# Designing a nanobody against an alphaproteobacterial peptidase

A methionine, flanked along its strand by an arginine and a threonine, marks the site studied here, a patch of strands and loops on a peptidase from Alphaproteobacteria. The binder is a nanobody, numbered sequentially along its chain. All structures are models, and every effect on binding is a computed estimate that no experiment has checked.

Target sequence, possibly a single domain: MKRVVGALFAFSLIASSATAQTSIGPGERVQGVLNATDRTLADGSRYDCFTLLAAAGESVVITLRSTEFDAYLSITVGTDCTNPVALGTDDDSAGGNDAQIRMTLGQGPHSFRANAYRAGQGGRYELVVERR

Starting nanobody: QVQLQESGGGLVQAGGSLRLSCAASGSDSTLVYMGWYRQAPGKQRELLASIDSEGRTWYADSVKDRFTISRDNAKNTVYLQINSLKPEDTAVYYCNSADSRDGVYTSPYWGQGTQVTVSS

Predicted structure:
């Protein structure tokens, strides 16, 4: 289960094709851990999923920070955070191993994938969503 | 500014097929995402299929066996082949795109839509 800091509706995360995802909103942050029991993409990299329900034209800065793994951040439309067709991705714009995306979102659900860049990597991270 | 124009809609009998097109113009940056949506009266806009600049695709479960997205980069056009059409597929079909500019992603580009009407 990923914890979300702030006022948020949260559900337990269970890996499946219809997996419930932790909600996150603008102005919120979450502390998480990528570990050996987390789901992996086909390339073996570990990830966690977060959902933001966006208002039309909402501008955000999303930052994935970690000192323990190389961060990879992917943003997709909808609730399937393993969708390979991303609106945006980043692996180093916040400096070092941190990832950051600046984006104006359409209305509706978006998935943020907090991902380790390489298979076998994991550890503690923080995901921050700032209103721009 | 990016402009999107959908075409290829129309009236078709159940079981028929249509090929929808979305031509993009006016972009001075790479279009990293193009997606097809539909909206029936009184319903929320629904993502059906998406494709990125490298040709990777995604489909909603409701359509993955009947719809095929493809992209022609030379024409800056994305297509949606919609087969085995059912009356429930009746909707306005929209395309949407995103681009990247100086590290800022923008996803609000929408077309005007094309009507698909499936008669029984």

Each round alters the template, meaning the best design so far, and is judged against it. Residues belong to the nanobody unless labelled as the target's.

## Round 1: Asp52 to Glu

Asp52, in CDR2, only grazes target Pro84 and Val85. Changing it to Glu brings a large predicted loss, and the variant has no reliable docked position. Such faint contacts do not explain this; perhaps Asp52 helps shape its own loop.

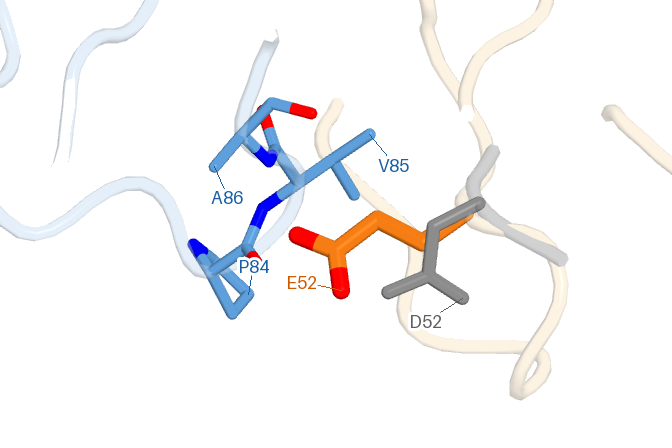
Asp52 (gray, old) to Glu (orange, new), overlaid on the template's pose beside target Pro84, Val85 and Ala86 (blue). These views use one predicted model apiece and draw its polar contacts as dashes; the text counts only contacts that most of the models share.

## Round 2: Tyr33 to Glu

Tyr33, in CDR1, rests against target Val85 and Leu87. Glu here is predicted to diminish binding sharply. No convincing complex emerges, plausibly because a charged group is a poor partner for these nonpolar side chains.

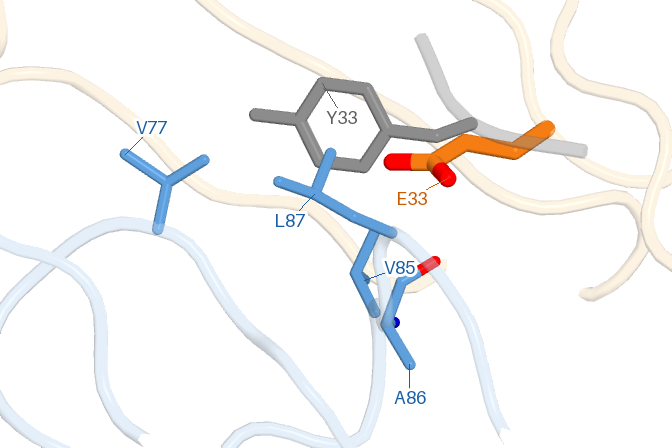
Tyr33 to Glu, with target Val77, Val85, Ala86 and Leu87.

## Round 3: Ser107 to Ala

Ser107, in CDR3, makes a backbone-to-backbone hydrogen bond with target Thr104. With Ala, predicted affinity is higher, and this design becomes the template. The hydrogen bond survives, and the residue now also nestles against the threonine. A methyl group probably fits this spot better than a hydroxyl-bearing side chain.

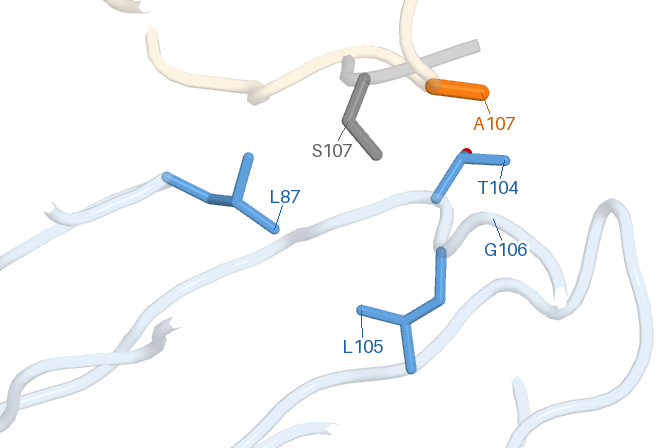
Ser107 to Ala, with target Leu87, Thr104, Leu105 and Gly106.

## Round 4: Tyr33 to Ala, Thr57 to Asp, Tyr105 to Thr, Pro108 to Gly

Tyr33 covers target Val85 and Leu87, while Thr57 skims target Pro84 and Val85, and Pro108 skims target Gly106. Tyr105, in CDR3, lies against target Leu87, Gly88, Ile101 and Met103. It also hydrogen-bonds to the backbone of target Thr89 and pairs its own backbone with target Arg102 and Thr104.

Together, the substitutions leave predicted affinity about level, so the template stays. Thr105 keeps the backbone pairing, touches target Leu87 and Met103, and hydrogen-bonds to that leucine's backbone. Ala33, Asp57 and Gly108 make only faint contact. Thr106 gains packing with target Thr104, while Leu47, Trp58 and Ala107 each lose some. The preserved backbone pairing may sustain the complex, but individual effects cannot be separated.

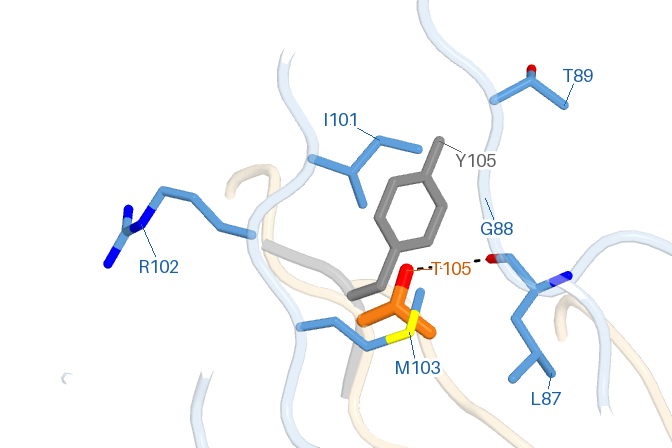
Tyr105 to Thr, with target Leu87, Gly88, Thr89, Ile101, Arg102 and Met103.

## Round 5: Tyr33 to Val, Asp52 to Ser, Thr57 to Asn, Tyr105 to Phe

Tyr33 and Tyr105 hold the contacts just described, and Asp52 and Thr57 sit at the fringe of target Pro84 and Val85. This combination is predicted to bind far more weakly, and its placement is uncertain. Phe lacks the hydroxyl that could bond to target Thr89, but any of the substitutions might be responsible.

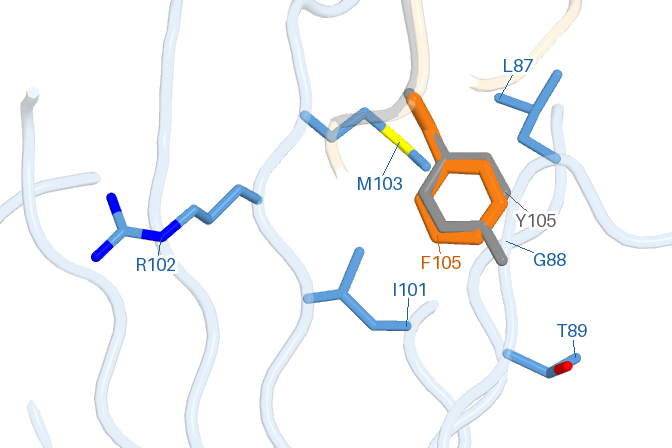
Tyr105 to Phe, overlaid on the template's pose, with target Leu87, Gly88, Thr89, Ile101, Arg102 and Met103.

## Round 6: Trp58 to Tyr

Trp58, in CDR2, hydrogen-bonds to target Asp80 and leans on target Asn83 and Val85. Tyr produces a large predicted loss. It keeps those contacts and adds target Pro84, yet in CDR3, Tyr105 loses its bond to target Thr89 and Ala107 loses its hold on target Thr104. The smaller ring may satisfy its neighbors only by shifting the whole nanobody.

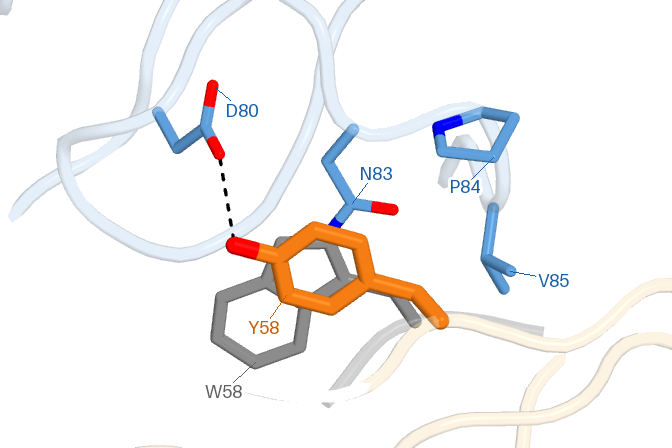
Trp58 to Tyr, with target Asp80, Asn83, Pro84 and Val85.

## Round 7: Trp58 to Asn

The same tryptophan, spanning target Asp80, Asn83 and Val85, now becomes Asn. Predicted affinity is much lower, with no dependable model of the complex. Asn can donate a hydrogen bond too, so both replacements suggest that the indole's size and reach matter.

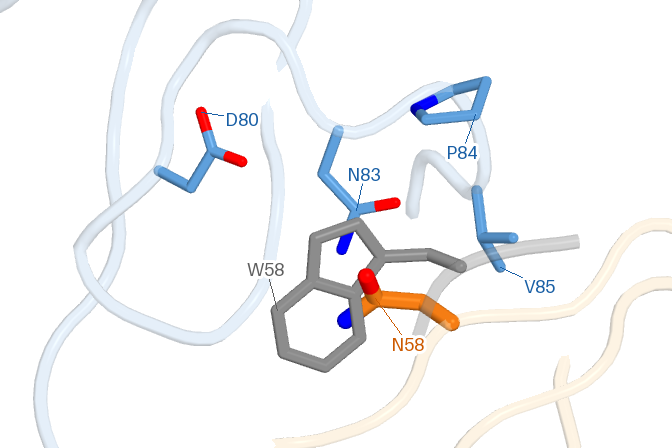
Trp58 to Asn, with target Asp80, Asn83, Pro84 and Val85.

## Round 8: Val104 to Glu

Val104, in CDR3, lies alongside target Arg102. Glu is predicted to boost binding and joins the template. It maintains that packing and adds a salt bridge to target Arg132. The likely advantage is a negative charge in a positive neighborhood, which valine cannot offer.

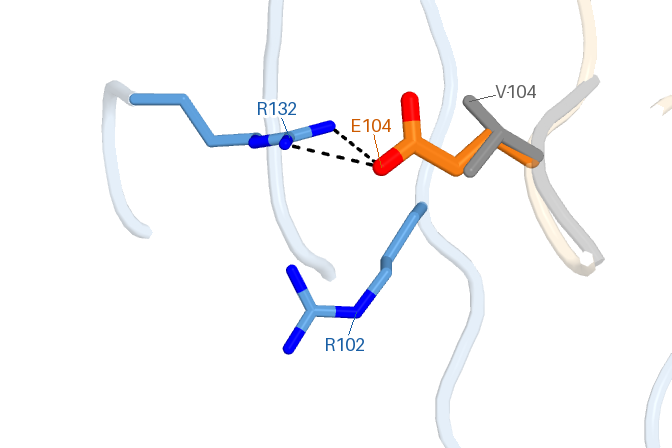
Val104 to Glu, with target Arg102 and Arg132.

## Round 9: Glu104 to Asp

Glu104 touches target Arg102 and pairs with target Arg132. The Asp variant is predicted to bind more weakly, so Glu stays. Both interactions persist, and framework Tyr37 even gains contact with target Val77. The contacts alone give no explanation, although a shorter side chain may form the salt bridge with poorer geometry.

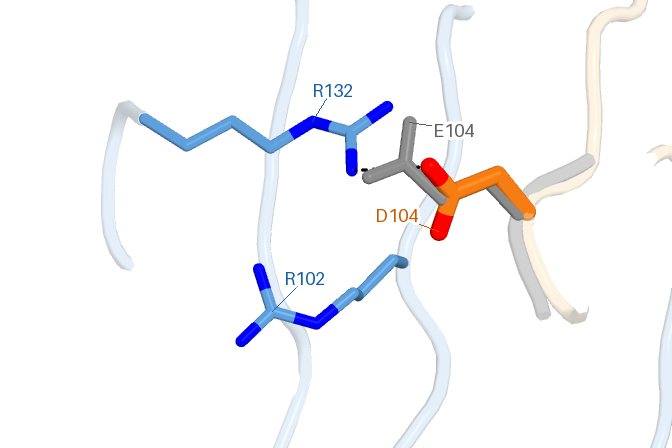
Glu104 to Asp, with target Arg102 and Arg132.

## Round 10: Ala107 to Thr

Ala107 sits against target Thr104. Substituting Thr gives a predicted loss. The new residue hydrogen-bonds to the backbone of target Thr104, but its packing moves to target Leu87. With Ser also trailing Ala, this position seems to prefer a small nonpolar side chain.

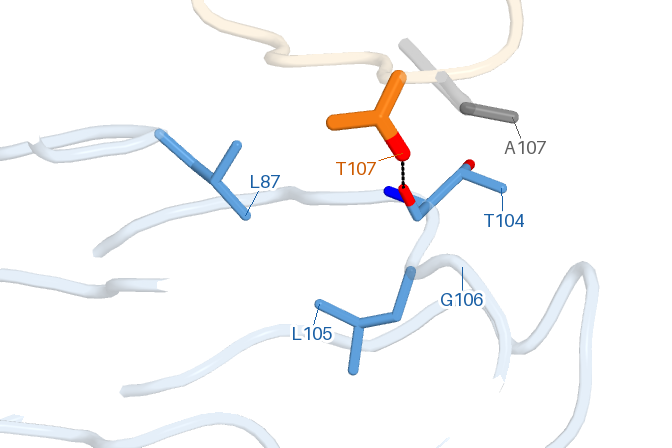
Ala107 to Thr, with target Leu87, Thr104, Leu105 and Gly106.

## Round 11: Thr106 to Asn

Thr106, in CDR3, only brushes target Thr104. Asn is predicted to diminish binding. Its own contact is equally faint, but neighboring Ala107 no longer packs with target Thr104. Threonine's branched side chain favors an extended backbone and may help position that neighbor.

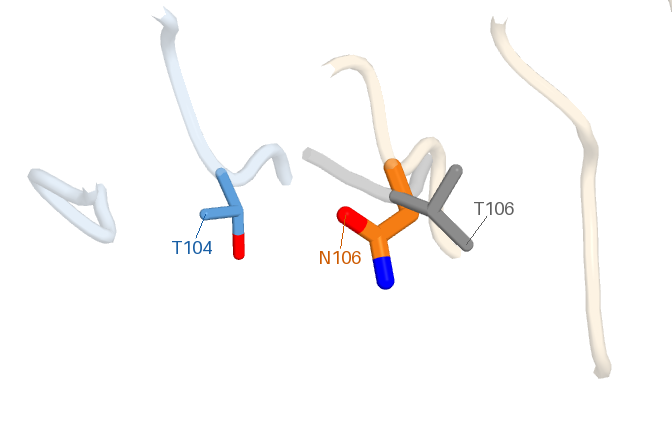
Thr106 to Asn, with target Thr104.

## Round 12: Ser29 to Gly, Leu31 to Ile, Ala98 to Gly, Asp99 to Glu

Ser29 and Leu31 in CDR1 and Asp99 in CDR3 make no lasting contact with the target, and Ala98 in CDR3 just reaches target Leu87. The variant is predicted to bind more tightly, and all four substitutions enter the template. None of the new residues touches the target consistently, and Tyr33 loses contact with target Val85. The contacts therefore leave the gain unexplained; altered loop shape is possible, but no single substitution can be credited.

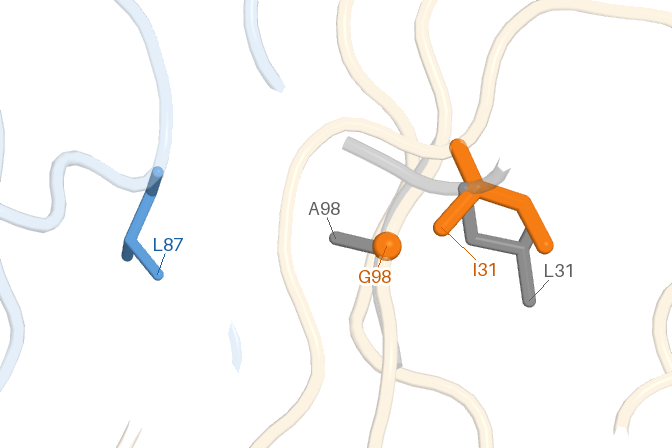
Ala98 to Gly and Leu31 to Ile, with target Leu87.

## Round 13: Ser50 to Thr

Ser50, in CDR2, contacts target Val85. With Thr, predicted affinity is essentially unchanged, and Ser is retained. Thr meets the same valine, so the extra methyl group apparently fits without adding much.

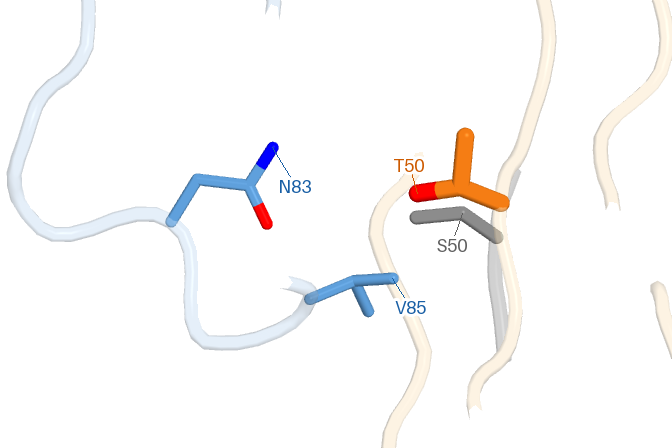
Ser50 to Thr, with target Asn83 and Val85.

## Round 14: Thr57 to Glu

Thr57, in CDR2, lightly touches target Pro84 and Val85. Glu makes little difference to predicted binding, and the template stands. Contact remains marginal, suggesting that the charge can stay in solvent.

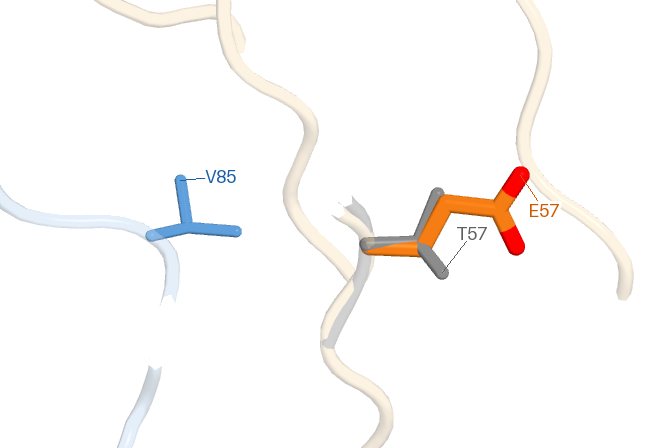
Thr57 to Glu, with target Val85.

## Round 15: Tyr33 to Leu

In the current template, Tyr33 rests on target Leu87. Leu causes a large predicted loss, although it touches the same residue. Nonpolar character alone is evidently insufficient, and the flat ring may fit better or support nearby loops. Ala was tolerated in round 4, but only alongside other substitutions that may have compensated.

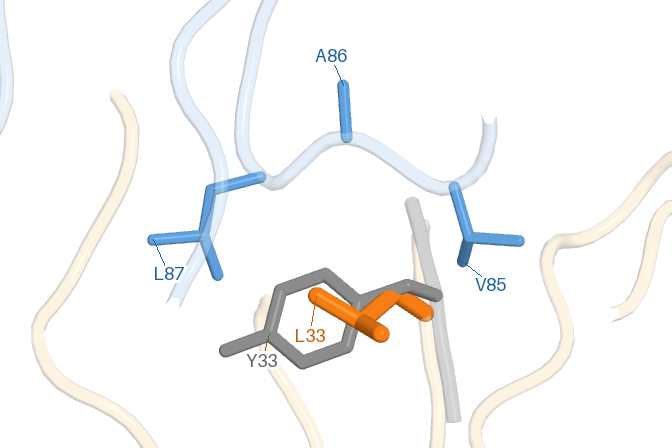
Tyr33 to Leu, with target Val85, Ala86 and Leu87.

## Round 16: Thr57 to Ser

Thr57, still at the margin of target Pro84 and Val85, now becomes Ser. Predicted affinity holds steady, and Thr is kept. Ser makes the same glancing contacts, consistent with a position that contributes little.

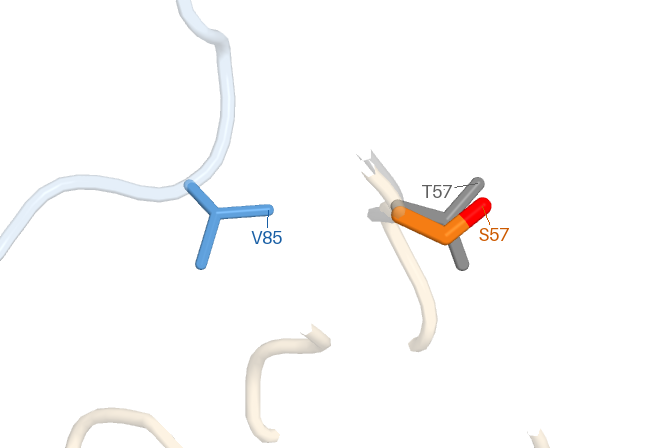
Thr57 to Ser, with target Val85.

## Round 17: Tyr105 to Lys

Tyr105 lies over target Gly88, Ile101 and Met103, bonds to the backbone of target Thr89, and pairs with the strand at target Arg102 and Thr104. Lys is predicted to diminish binding severely, and no trustworthy binding arrangement is found. A positive charge probably suits neither the nonpolar patch nor the nearby target arginines, whereas neutral Thr was accommodated in round 4.

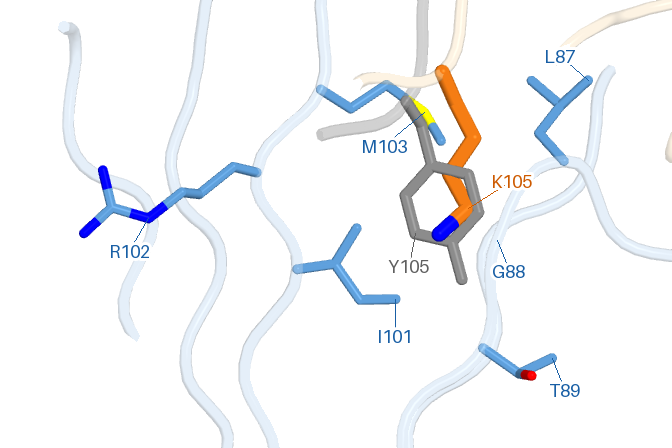
Tyr105 to Lys, with target Leu87, Gly88, Thr89, Ile101, Arg102 and Met103.

## The final design

The best design is the template from round 12. It carries Ser107 to Ala, Val104 to Glu, Ser29 to Gly, Leu31 to Ile, Ala98 to Gly and Asp99 to Glu. Its predicted affinity is far higher than that of the starting nanobody, and its interface is modelled with confidence.

Final sequence: QVQLQESGGGLVQAGGSLRLSCAASGSDGTIVYMGWYRQAPGKQRELLASIDSEGRTWYADSVKDRFTISRDNAKNTVYLQINSLKPEDTAVYYCNSGESRDGEYTAPYWGQGTQVTVSS

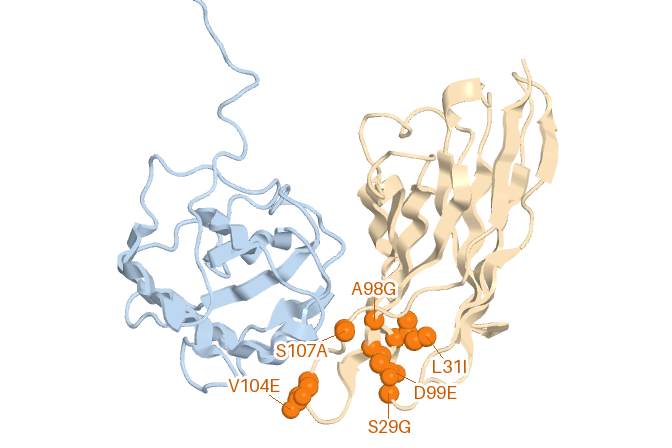
The final complex, with the target pale blue, the nanobody pale orange and side chains that differ from the start as orange spheres.

## What this target wants

The predictions favor a CDR3 that pairs its backbone with the target strand at Arg102 and Thr104. Along that loop, they prefer Glu104 reaching target Arg132, Tyr105 covering target Ile101 and Met103, Thr106 in support, and a small Ala107 against target Thr104. Pro108 adds contact with target Gly106.

Elsewhere, they favor the ring of Tyr33 on target Leu87 and the broad indole of Trp58 on target Asn83 and Val85. Position 50 accepts Ser or Thr, and position 57 tolerates Thr, Ser or Glu.

The models argue against Glu or Leu at 33, smaller side chains at 58, the shorter acid at 104, Lys at 105, Asn at 106 and hydroxyl-bearing residues at 107. They also favor leaving Asp52 in place, despite how little of the target it touches.